Target, reactive intermediate/imine deaminase from Bacillota (possibly one domain of it): MSLKVLNTEKAPGAIGPYSQGIQAGNLIFTSGQLPLNPTTGELTSDIRSATKQSLENVKNILESAGSSMDKIVKTLIFLKDMNDFAEMNEVYGSYFPTNPPARSAVQVARLPKDAIIEIEAIALV
Starting nanobody: QVQLQESGGGLVQAGGSLRLSCAASGSDFNFVKMGWYRQAPGKEREFVATIELDGKPNYADSVKGRFTISRDNAKNTVYLQMNSLKPEDTAVYYCAVWVPDDEDPDYADIYWGQGTQVTVSS

Here is the predicted structure of the unmutated complex.
């Protein structure tokens, strides 16, 4: 099984000891995506906009490897506040109109940069 | 507070060259990545080139082979050598630097320069 490190300027850069994404054979694993704008560095704090930004960052990582959002098989969603679930879910659902991926969603004590959401994905190539 | 000073922009004929520079200063910052973005009127800011602390460059497809990014770590300065310029390269060019966040150093804060105009006439 070959490993390919994914790195795109269309998603927030990985400057710590992690990769933005990894392709392992037929599978792509993204790092957890905070709602950071990759161009401005702004962290979005409104849950609807934050969900969109995190998913766009996931999308851009997948597309850099020739994959797409409809090839996602698993997502994991970390929320600062589970009361945001319904609003998050409306935006999230718009990205998966057919055959949505397997999913876990959990509330956490704190996310990096005090973000309100973090999303990671596993996708087919 | 990071301060960025761009220079080297101007008007040039198609096929010509320009060299942009950007000096970064401020308190004790580690500039793990430096780079250039550009914004043409009515368009979103787009990636041009970045260079990591170890000198590894990345380029947008539209500039590969024509632009060369470099950095001088002793001077905290990033350069963009732009050759074979085309009218579609006309834009305001913004210097950017990435600094590890104080609380969450696996993530970067991004600081931007004021921009320098590059105009390529046909």
């Amino acid at each position: 099984m070959s490993l390919k490190v994914l790195n795109t300027e269309k998603a927030p850069g990985a400057i710590g000891p992690y990769s933005q994404g990894i392709q392992a054979g037929n599978l792509i694993f993204t790092s957890g995506q905070l709602p950071l704008n990759p161009t401005t560095g702004e962290l979005t704090s409104d849950i609807r906009s934050a969900t969109k930004q995190s998913l766009e960052n996931v999308k851009n990582i997948l597309e850099s490897a020739g994959s797409s959002m409809d090839k996602i098989v698993k997502t994991l969603i970390f929320l600062k506040d589970m009361n945001d679930f319904a609003e998050m879910n409306e935006v999230y659902g718009s990205y998966f109109p057919t055959n949505p991926p397997a999913r876990s969603a959990v509330q956490v004590a704190r996310l990096p940069k005090d973000a309100i959401i973090e999303i990671e994905a596993i996708a087919l190539v | 507070q990071v301060q960025l000073q761009e220079s080297g922009g101007g008007l040039v004929q198609a096929g010509g060259s320009l060299r942009l520079s950007c000096a970064a200063s401020g308190s004790d910052f580690n500039f793990v990545k430096m780079g250039w973005y550009r914004q043409a009127p009515g368009k979103e800011r787009e990636f041009v080139a970045t260079i990591e602390l170890d000198g590894k460059p990345n380029y947008a497809d539209s500039v590969k082979g024509r632009f060369t990014i470099s950095r001088d770590n002793a001077k905290n300065t990033v350069y963009l050598q732009m050759n074979s310029l085309k009218p579609e390269d006309t834009a305001v060019y913004y210097c950017a630097v990435w600094v590890p966040d104080d609380e969450d150093p696996d993530y970067a804060d991004i600081y931007w320069g004021q921009g320098t105009q590059v105009t390529v006439s046909s």

The starting nanobody, numbered sequentially, was modelled against a mostly loop-built patch of the target. Lys33 (CDR1) formed a salt bridge with the target's Glu9, and Thr50 (CDR2) hydrogen-bonded to the same residue. CDR3 covered most of the rest. Its Asp101, Asp104 and Asp109 paired with the target's basic Arg110 and Lys113, while Tyr107 lay against the target's Leu34, Leu36, Pro112 and Lys113. Val32, Pro100 and Ala108 met the target's Ile15, and Ile110 met its Gly41. Structures and binding changes alike are a model's predictions; nothing here was observed in an experiment. Each design below was compared with the parent, the best design so far.

## Design 1: positions 106 and 107

Two CDR3 mutations were made together: aspartate 106 to methionine and tyrosine 107 to lysine. The design was a far poorer predicted binder, and the parent was kept. Asp106 had packed against the target's Gly16 and Tyr18, and Tyr107 against its Leu34, Leu36, Pro112 and Lys113. The model could not place the replacements reliably. Lysine probably suited this spot badly, since it set a positive charge near the target's Lys113, but the two mutations cannot be separated.

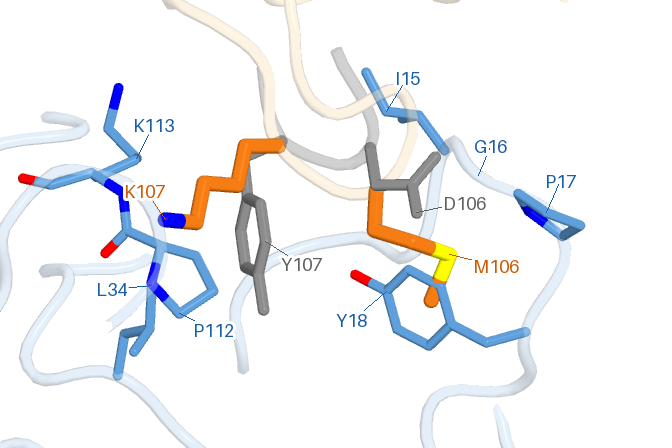
Tyrosine 107 to lysine and aspartate 106 to methionine (old side chains gray, new orange), laid onto the earlier design's pose near the target's Tyr18, Leu34 and Lys113 (blue). The close-ups each come from a single predicted structure, whose polar contacts are dashed; some don't hold up in repeat predictions, and the text doesn't count them.

## Design 2: positions 100 and 101

In CDR3, proline 100 was changed to isoleucine and aspartate 101 to glutamate. This design ranked much lower in the predictions, so the parent stayed. Pro100 had packed on the target's Ile15, and Asp101 had formed a salt bridge with its Lys113; neither new residue was given a trustworthy position. Glutamate keeps the negative charge, so charge alone does not explain the loss. Proline's rigidity may have mattered.

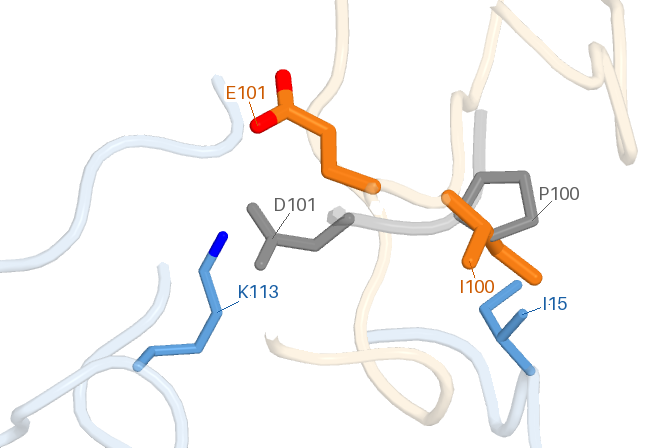
Proline 100 to isoleucine and aspartate 101 to glutamate, with the target's Ile15 and Lys113.

## Design 3: positions 32, 58 and 110

The mutations were valine 32 to glutamine (CDR1), asparagine 58 to serine (CDR2) and isoleucine 110 to glutamine (CDR3). Predicted binding was essentially unchanged, and the parent was retained. Gln32 lost Val32's contact with the target's Ile15, residue 58 made only slight contact before and after, and Gln110 still packed on the target's Gly41. Elsewhere, Glu103 gained a salt bridge with the target's Arg110, while Asp104 and Tyr107 each lost a packing contact. These gains and losses may have offset one another.

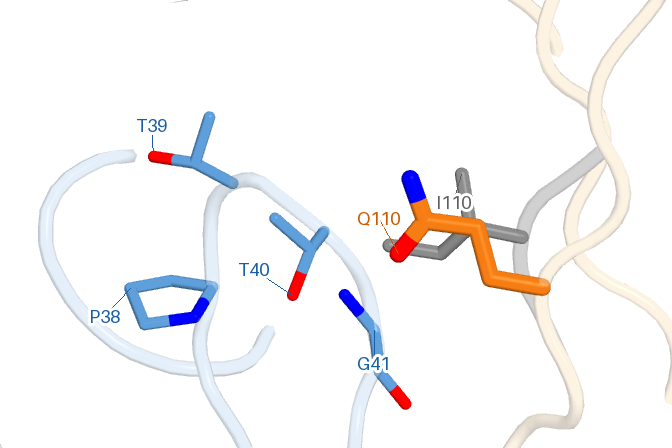
Isoleucine 110 to glutamine, beside the target's Thr39, Thr40 and Gly41.

## Design 4: positions 52, 104 and 107

Glutamate 52 to aspartate (CDR2) was combined with aspartate 104 to threonine and tyrosine 107 to phenylalanine (CDR3). The design was inferior by the predicted score, and the parent stood. Glu52 had only grazed the target's Asn7. Asp104 had done more, with a salt bridge to the target's Arg110, a side-chain hydrogen bond to the backbone of Lys113, and packing on Pro112 and Lys113. The new contacts could not be modelled dependably. Uncharged threonine cannot replace that salt bridge, a likely part of the loss, though the mutations were not tested apart.

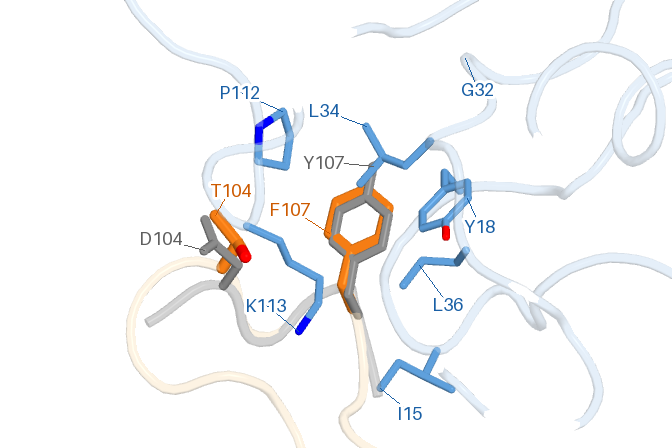
Tyrosine 107 to phenylalanine and aspartate 104 to threonine, near the target's Leu34, Pro112 and Lys113.

## Design 5: positions 52, 102 and 110

Here glutamate 52 became tyrosine (CDR2), while aspartate 102 became glutamate and isoleucine 110 glutamine (CDR3). Together they were predicted to boost binding, and this design became the parent. Tyr52 lightly touched the target's Asn7, Glu9, Gly13, Ala14 and Ile15, where Glu52 had reached only Asn7. Gln110 kept its packing on the target's Gly41 and added side-chain hydrogen bonds to the backbone of Thr39 and Gly41. Residue 102 had no steady contact either way. Replacing an acid near the target's Glu9 with an aromatic ring may have helped, but the gain belongs to the set.

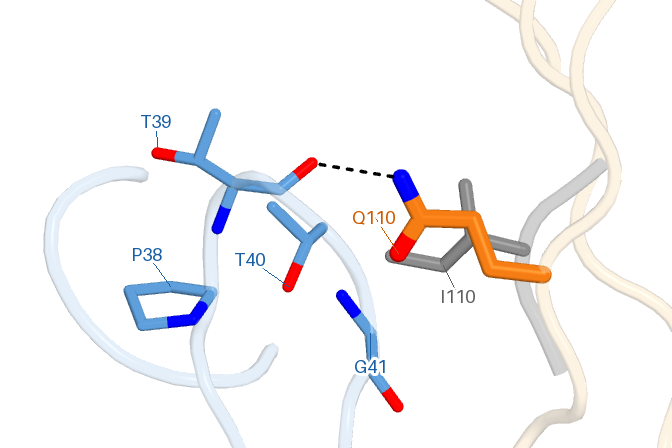
Isoleucine 110 to glutamine, beside the target's Pro38, Thr39 and Gly41.

## Design 6: positions 58 and 110

Asparagine 58 was changed to serine, and glutamine 110 back to isoleucine. The model saw no real difference, and the parent was kept. Ser58 lost Asn58's hydrogen bond to the target's Glu9 but still packed on it. Ile110 gave up the hydrogen bonds to the backbone of the target's Thr39 and Gly41 while still packing on Gly41. Those polar contacts may therefore have counted for little, unless one mutation masked the other.

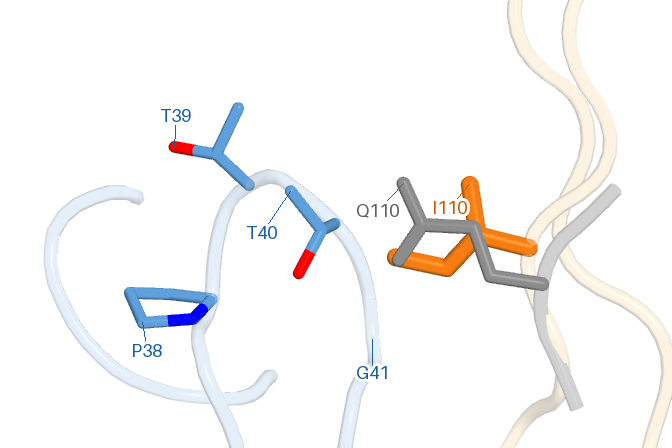
Glutamine 110 to isoleucine, beside the target's Thr39, Thr40 and Gly41.

## Design 7: positions 32 and 58

Valine 32 to glutamine was paired with asparagine 58 to serine. The design ranked higher in the predictions and became the new parent. Gln32 packed on the target's Ile15 as Val32 had, and Ser58 again kept its packing on the target's Glu9 without the hydrogen bond. The backbone of Ala108 gained a hydrogen bond to the target's Lys113, while Trp112 lost its packing on Thr40. These contacts do not clearly explain the gain, and neither mutation can claim it alone.

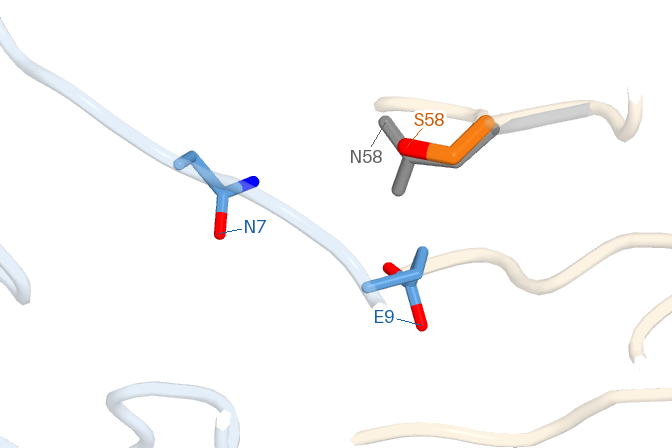
Asparagine 58 to serine, near the target's Asn7 and Glu9.

## Design 8: positions 52, 58 and 99

Three mutations were combined: tyrosine 52 to asparagine, serine 58 to threonine, and valine 99 to threonine in CDR3. They were predicted to diminish binding, and the parent remained. Asn52 lost Tyr52's light contacts with the target's Asn7, Gly13 and Ala14, and Thr58 touched the target's Glu9 less firmly than Ser58. Residue 99 grazed Ile15 in both designs. New contacts from Arg45 and Trp112 to the target's Thr39 and Thr40 did not compensate. Loss of the aromatic surface at 52 is a plausible contributor.

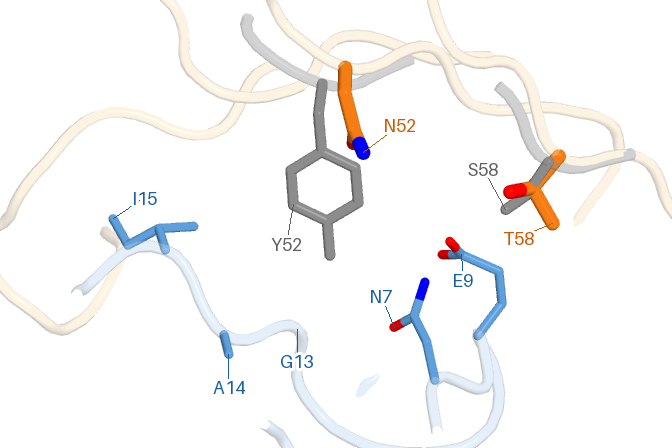
Tyrosine 52 to asparagine and serine 58 to threonine, near the target's Asn7, Glu9 and Ala14.

## Design 9: positions 100 and 106

Proline 100 and aspartate 106 were both changed to valine. The result was a far poorer predicted binder, which left the parent in place. Pro100 had lightly touched the target's Ile15, and Asp106 had packed on Gly16. With valine at both sites, the model found no arrangement it could trust. Valine lacks both proline's rigidity and aspartate's charge, and either loss may have contributed.

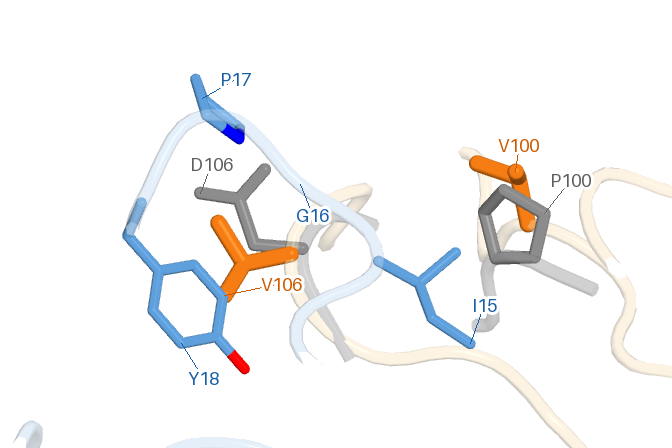
Aspartate 106 to valine and proline 100 to valine, near the target's Ile15, Gly16 and Tyr18.

## Design 10: positions 50 and 101

Threonine 50 was changed to aspartate (CDR2) and aspartate 101 to tryptophan (CDR3). By the predicted score the design was greatly inferior, and the parent was kept. Thr50 had hydrogen-bonded to and packed on the target's Glu9; Asp101 had held a salt bridge with its Lys113. No dependable contacts replaced them. The charges offer a likely reason: aspartate 50 would face another acid, and tryptophan cannot form a salt bridge with lysine.

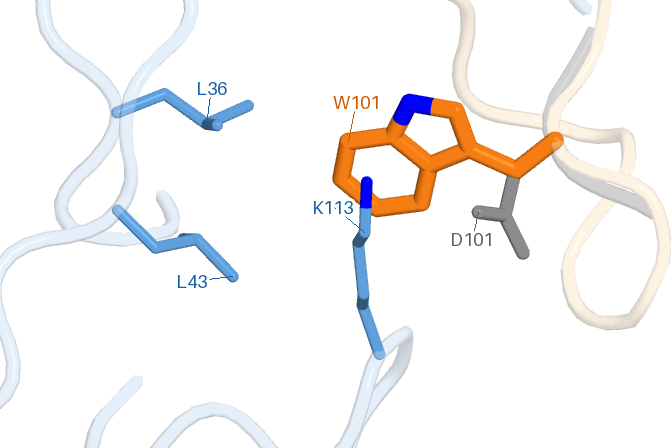
Aspartate 101 to tryptophan, near the target's Leu36, Leu43 and Lys113.

## Design 11: position 52

A single mutation was made, tyrosine 52 to tryptophan. It ranked level with the parent, which was not replaced. Tyr52 had brushed the target's Asn7, Gly13 and Ala14, whereas Trp52 packed more firmly on Gly13, Ala14 and Ile15. The fuller contact brought no predicted gain, perhaps because either aromatic ring suits this surface.

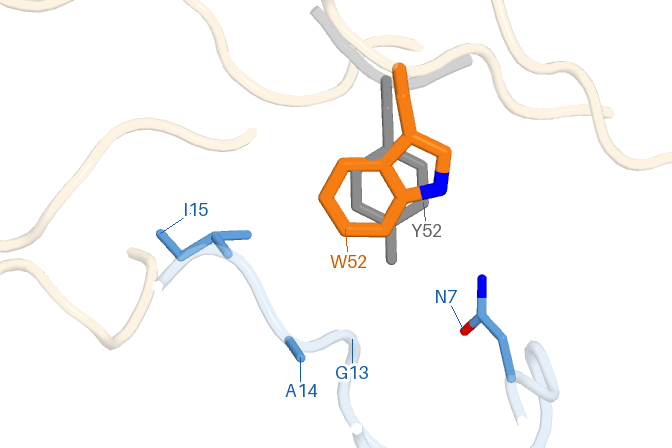
Tyrosine 52 to tryptophan, near the target's Gly13, Ala14 and Ile15.

## Design 12: position 103

Glutamate 103, in CDR3, was changed to arginine. This lone mutation was predicted to boost binding, and the design became the parent. Glu103 had formed a salt bridge with the target's Arg110 but sat close to its acidic Asp114. Arg103 reversed the pattern: it formed a salt bridge with Asp114 and still packed on Arg110, despite the like charge. The exchange of partners was apparently favorable overall.

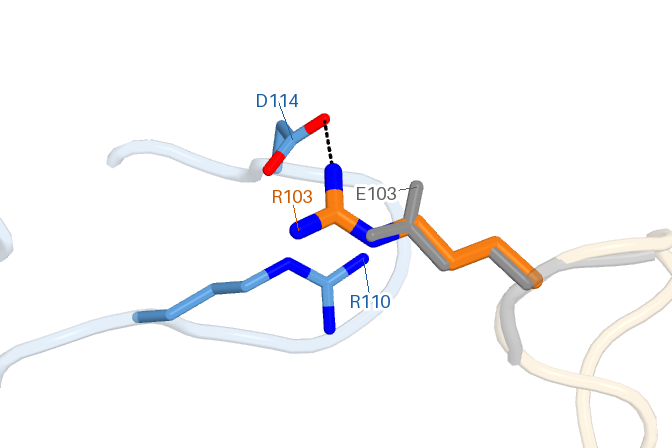
Glutamate 103 to arginine, between the target's Arg110 and Asp114.

## Design 13: positions 99, 105 and 107

Three CDR3 mutations were made: valine 99 to tyrosine, proline 105 to tryptophan and tyrosine 107 to glutamate. The design ranked far lower by prediction, and the parent stayed. Val99 and Pro105 had only grazed the target's Ile15, but Tyr107 had packed on Leu34, Pro112 and Lys113. The model gave no reliable placement for the new residues. Glutamate might attract Lys113, yet it is a poor match for nonpolar Leu34 and Pro112, which may have contributed.

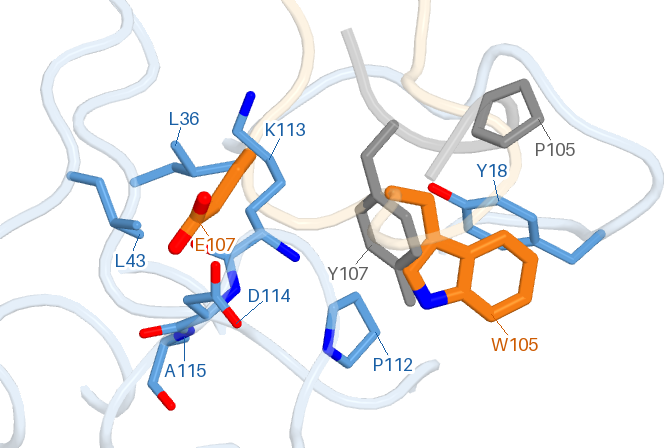
Tyrosine 107 to glutamate and proline 105 to tryptophan, laid onto the earlier design's pose near the target's Leu36, Pro112 and Lys113.

## Design 14: position 103

Arginine 103 was changed to tyrosine, with nothing else altered. The design was a poorer predicted binder, so the parent was kept. Tyr103 only skimmed the target's Arg110, and the salt bridge with Asp114 was gone. An uncharged side chain cannot restore that pairing, which probably accounts for the drop.

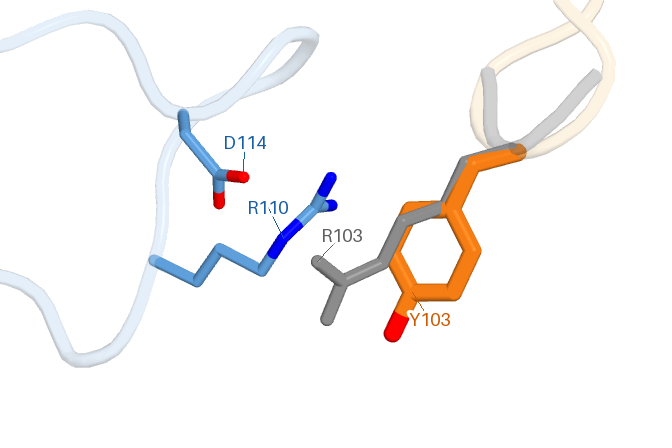
Arginine 103 to tyrosine, near the target's Arg110 and Asp114.

## Design 15: positions 58, 99 and 104

Serine 58 to isoleucine, valine 99 to asparagine and aspartate 104 to asparagine were tried together. Binding was predicted to fall sharply, and the parent held. Ser58 had packed on the target's Glu9, and Val99 had grazed Ile15. Asp104 had formed a salt bridge with Arg110 and a side-chain hydrogen bond to the backbone of Lys113. None of the new residues could be placed with confidence. Asparagine is close to aspartate in size but lacks its charge, a likely factor in the loss.

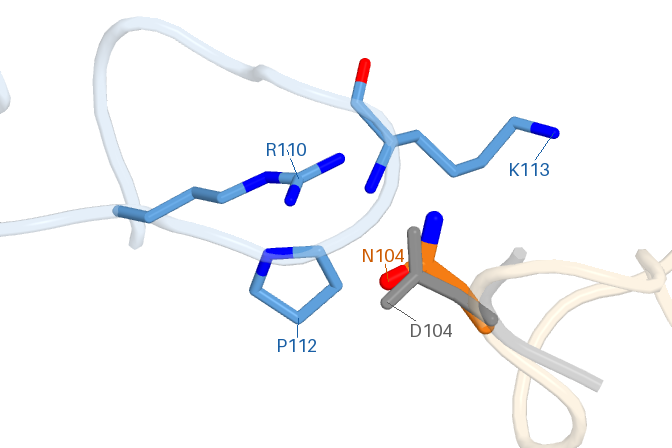
Aspartate 104 to asparagine, near the target's Arg110, Pro112 and Lys113.

## Design 16: position 28

Aspartate 28, in CDR1, was changed to glycine. The predicted score barely moved, and the parent was kept. Neither residue had a steady contact with the target, which fits the absence of an effect.

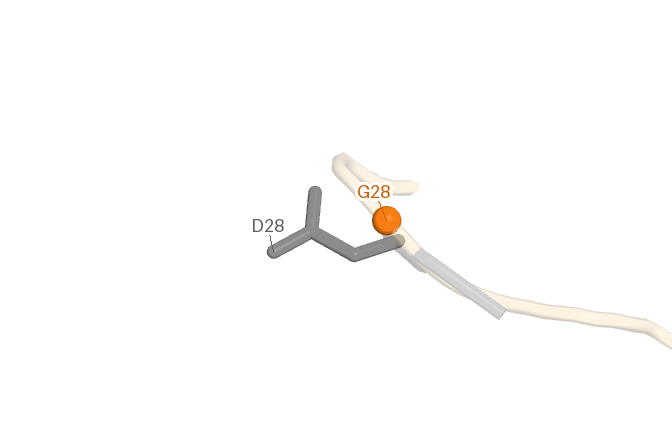
Aspartate 28 to glycine, with no target residue close enough to be drawn.

## The best design and its lessons

Design 12 was the best overall, and was predicted to bind far better than the starting nanobody, through an interface modelled with moderate confidence.

Final nanobody: QVQLQESGGGLVQAGGSLRLSCAASGSDFNFQKMGWYRQAPGKEREFVATIYLDGKPSYADSVKGRFTISRDNAKNTVYLQMNSLKPEDTAVYYCAVWVPDERDPDYADQYWGQGTQVTVSS

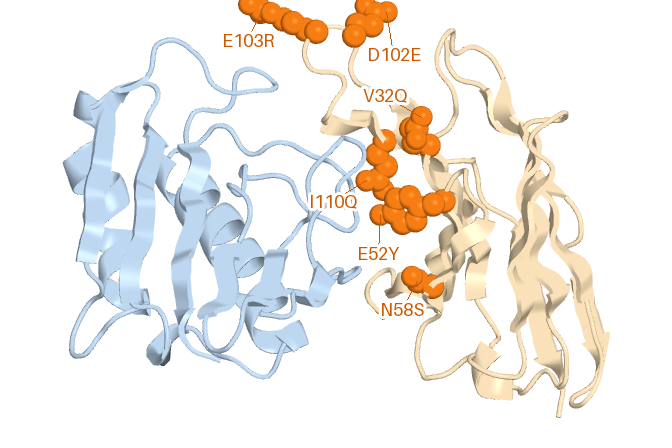
The whole final complex, target pale blue and nanobody pale orange, with side chains that differ from the start as orange spheres.

The predictions favor a binder that matches this target's charges. The clearest evidence is at position 103, tested alone: arginine, which can pair with the target's Asp114, outranked both glutamate and tyrosine. Aspartates at 101 and 104 appear to suit the target's Lys113 and Arg110; every replacement fell in a losing design, though always alongside other mutations. Near the target's Glu9, Lys33 and Thr50 looked suitable. Lys33 was never varied, and an added acid at 50 is best avoided.

Tyr107 seems to fit the mixed nonpolar and basic surface around the target's Leu34, Pro112 and Lys113, since lysine, phenylalanine and glutamate all appeared in losing designs. Pro100 and Asp106 likewise look best kept, with the same doubt about combined mutations. At 52, an aromatic residue is favored, and tyrosine and tryptophan ranked alike. Small serine or asparagine was tolerated at 58, while threonine and isoleucine appeared only in losing sets. Position 110 accepted isoleucine or glutamine, and position 28 seems free to vary.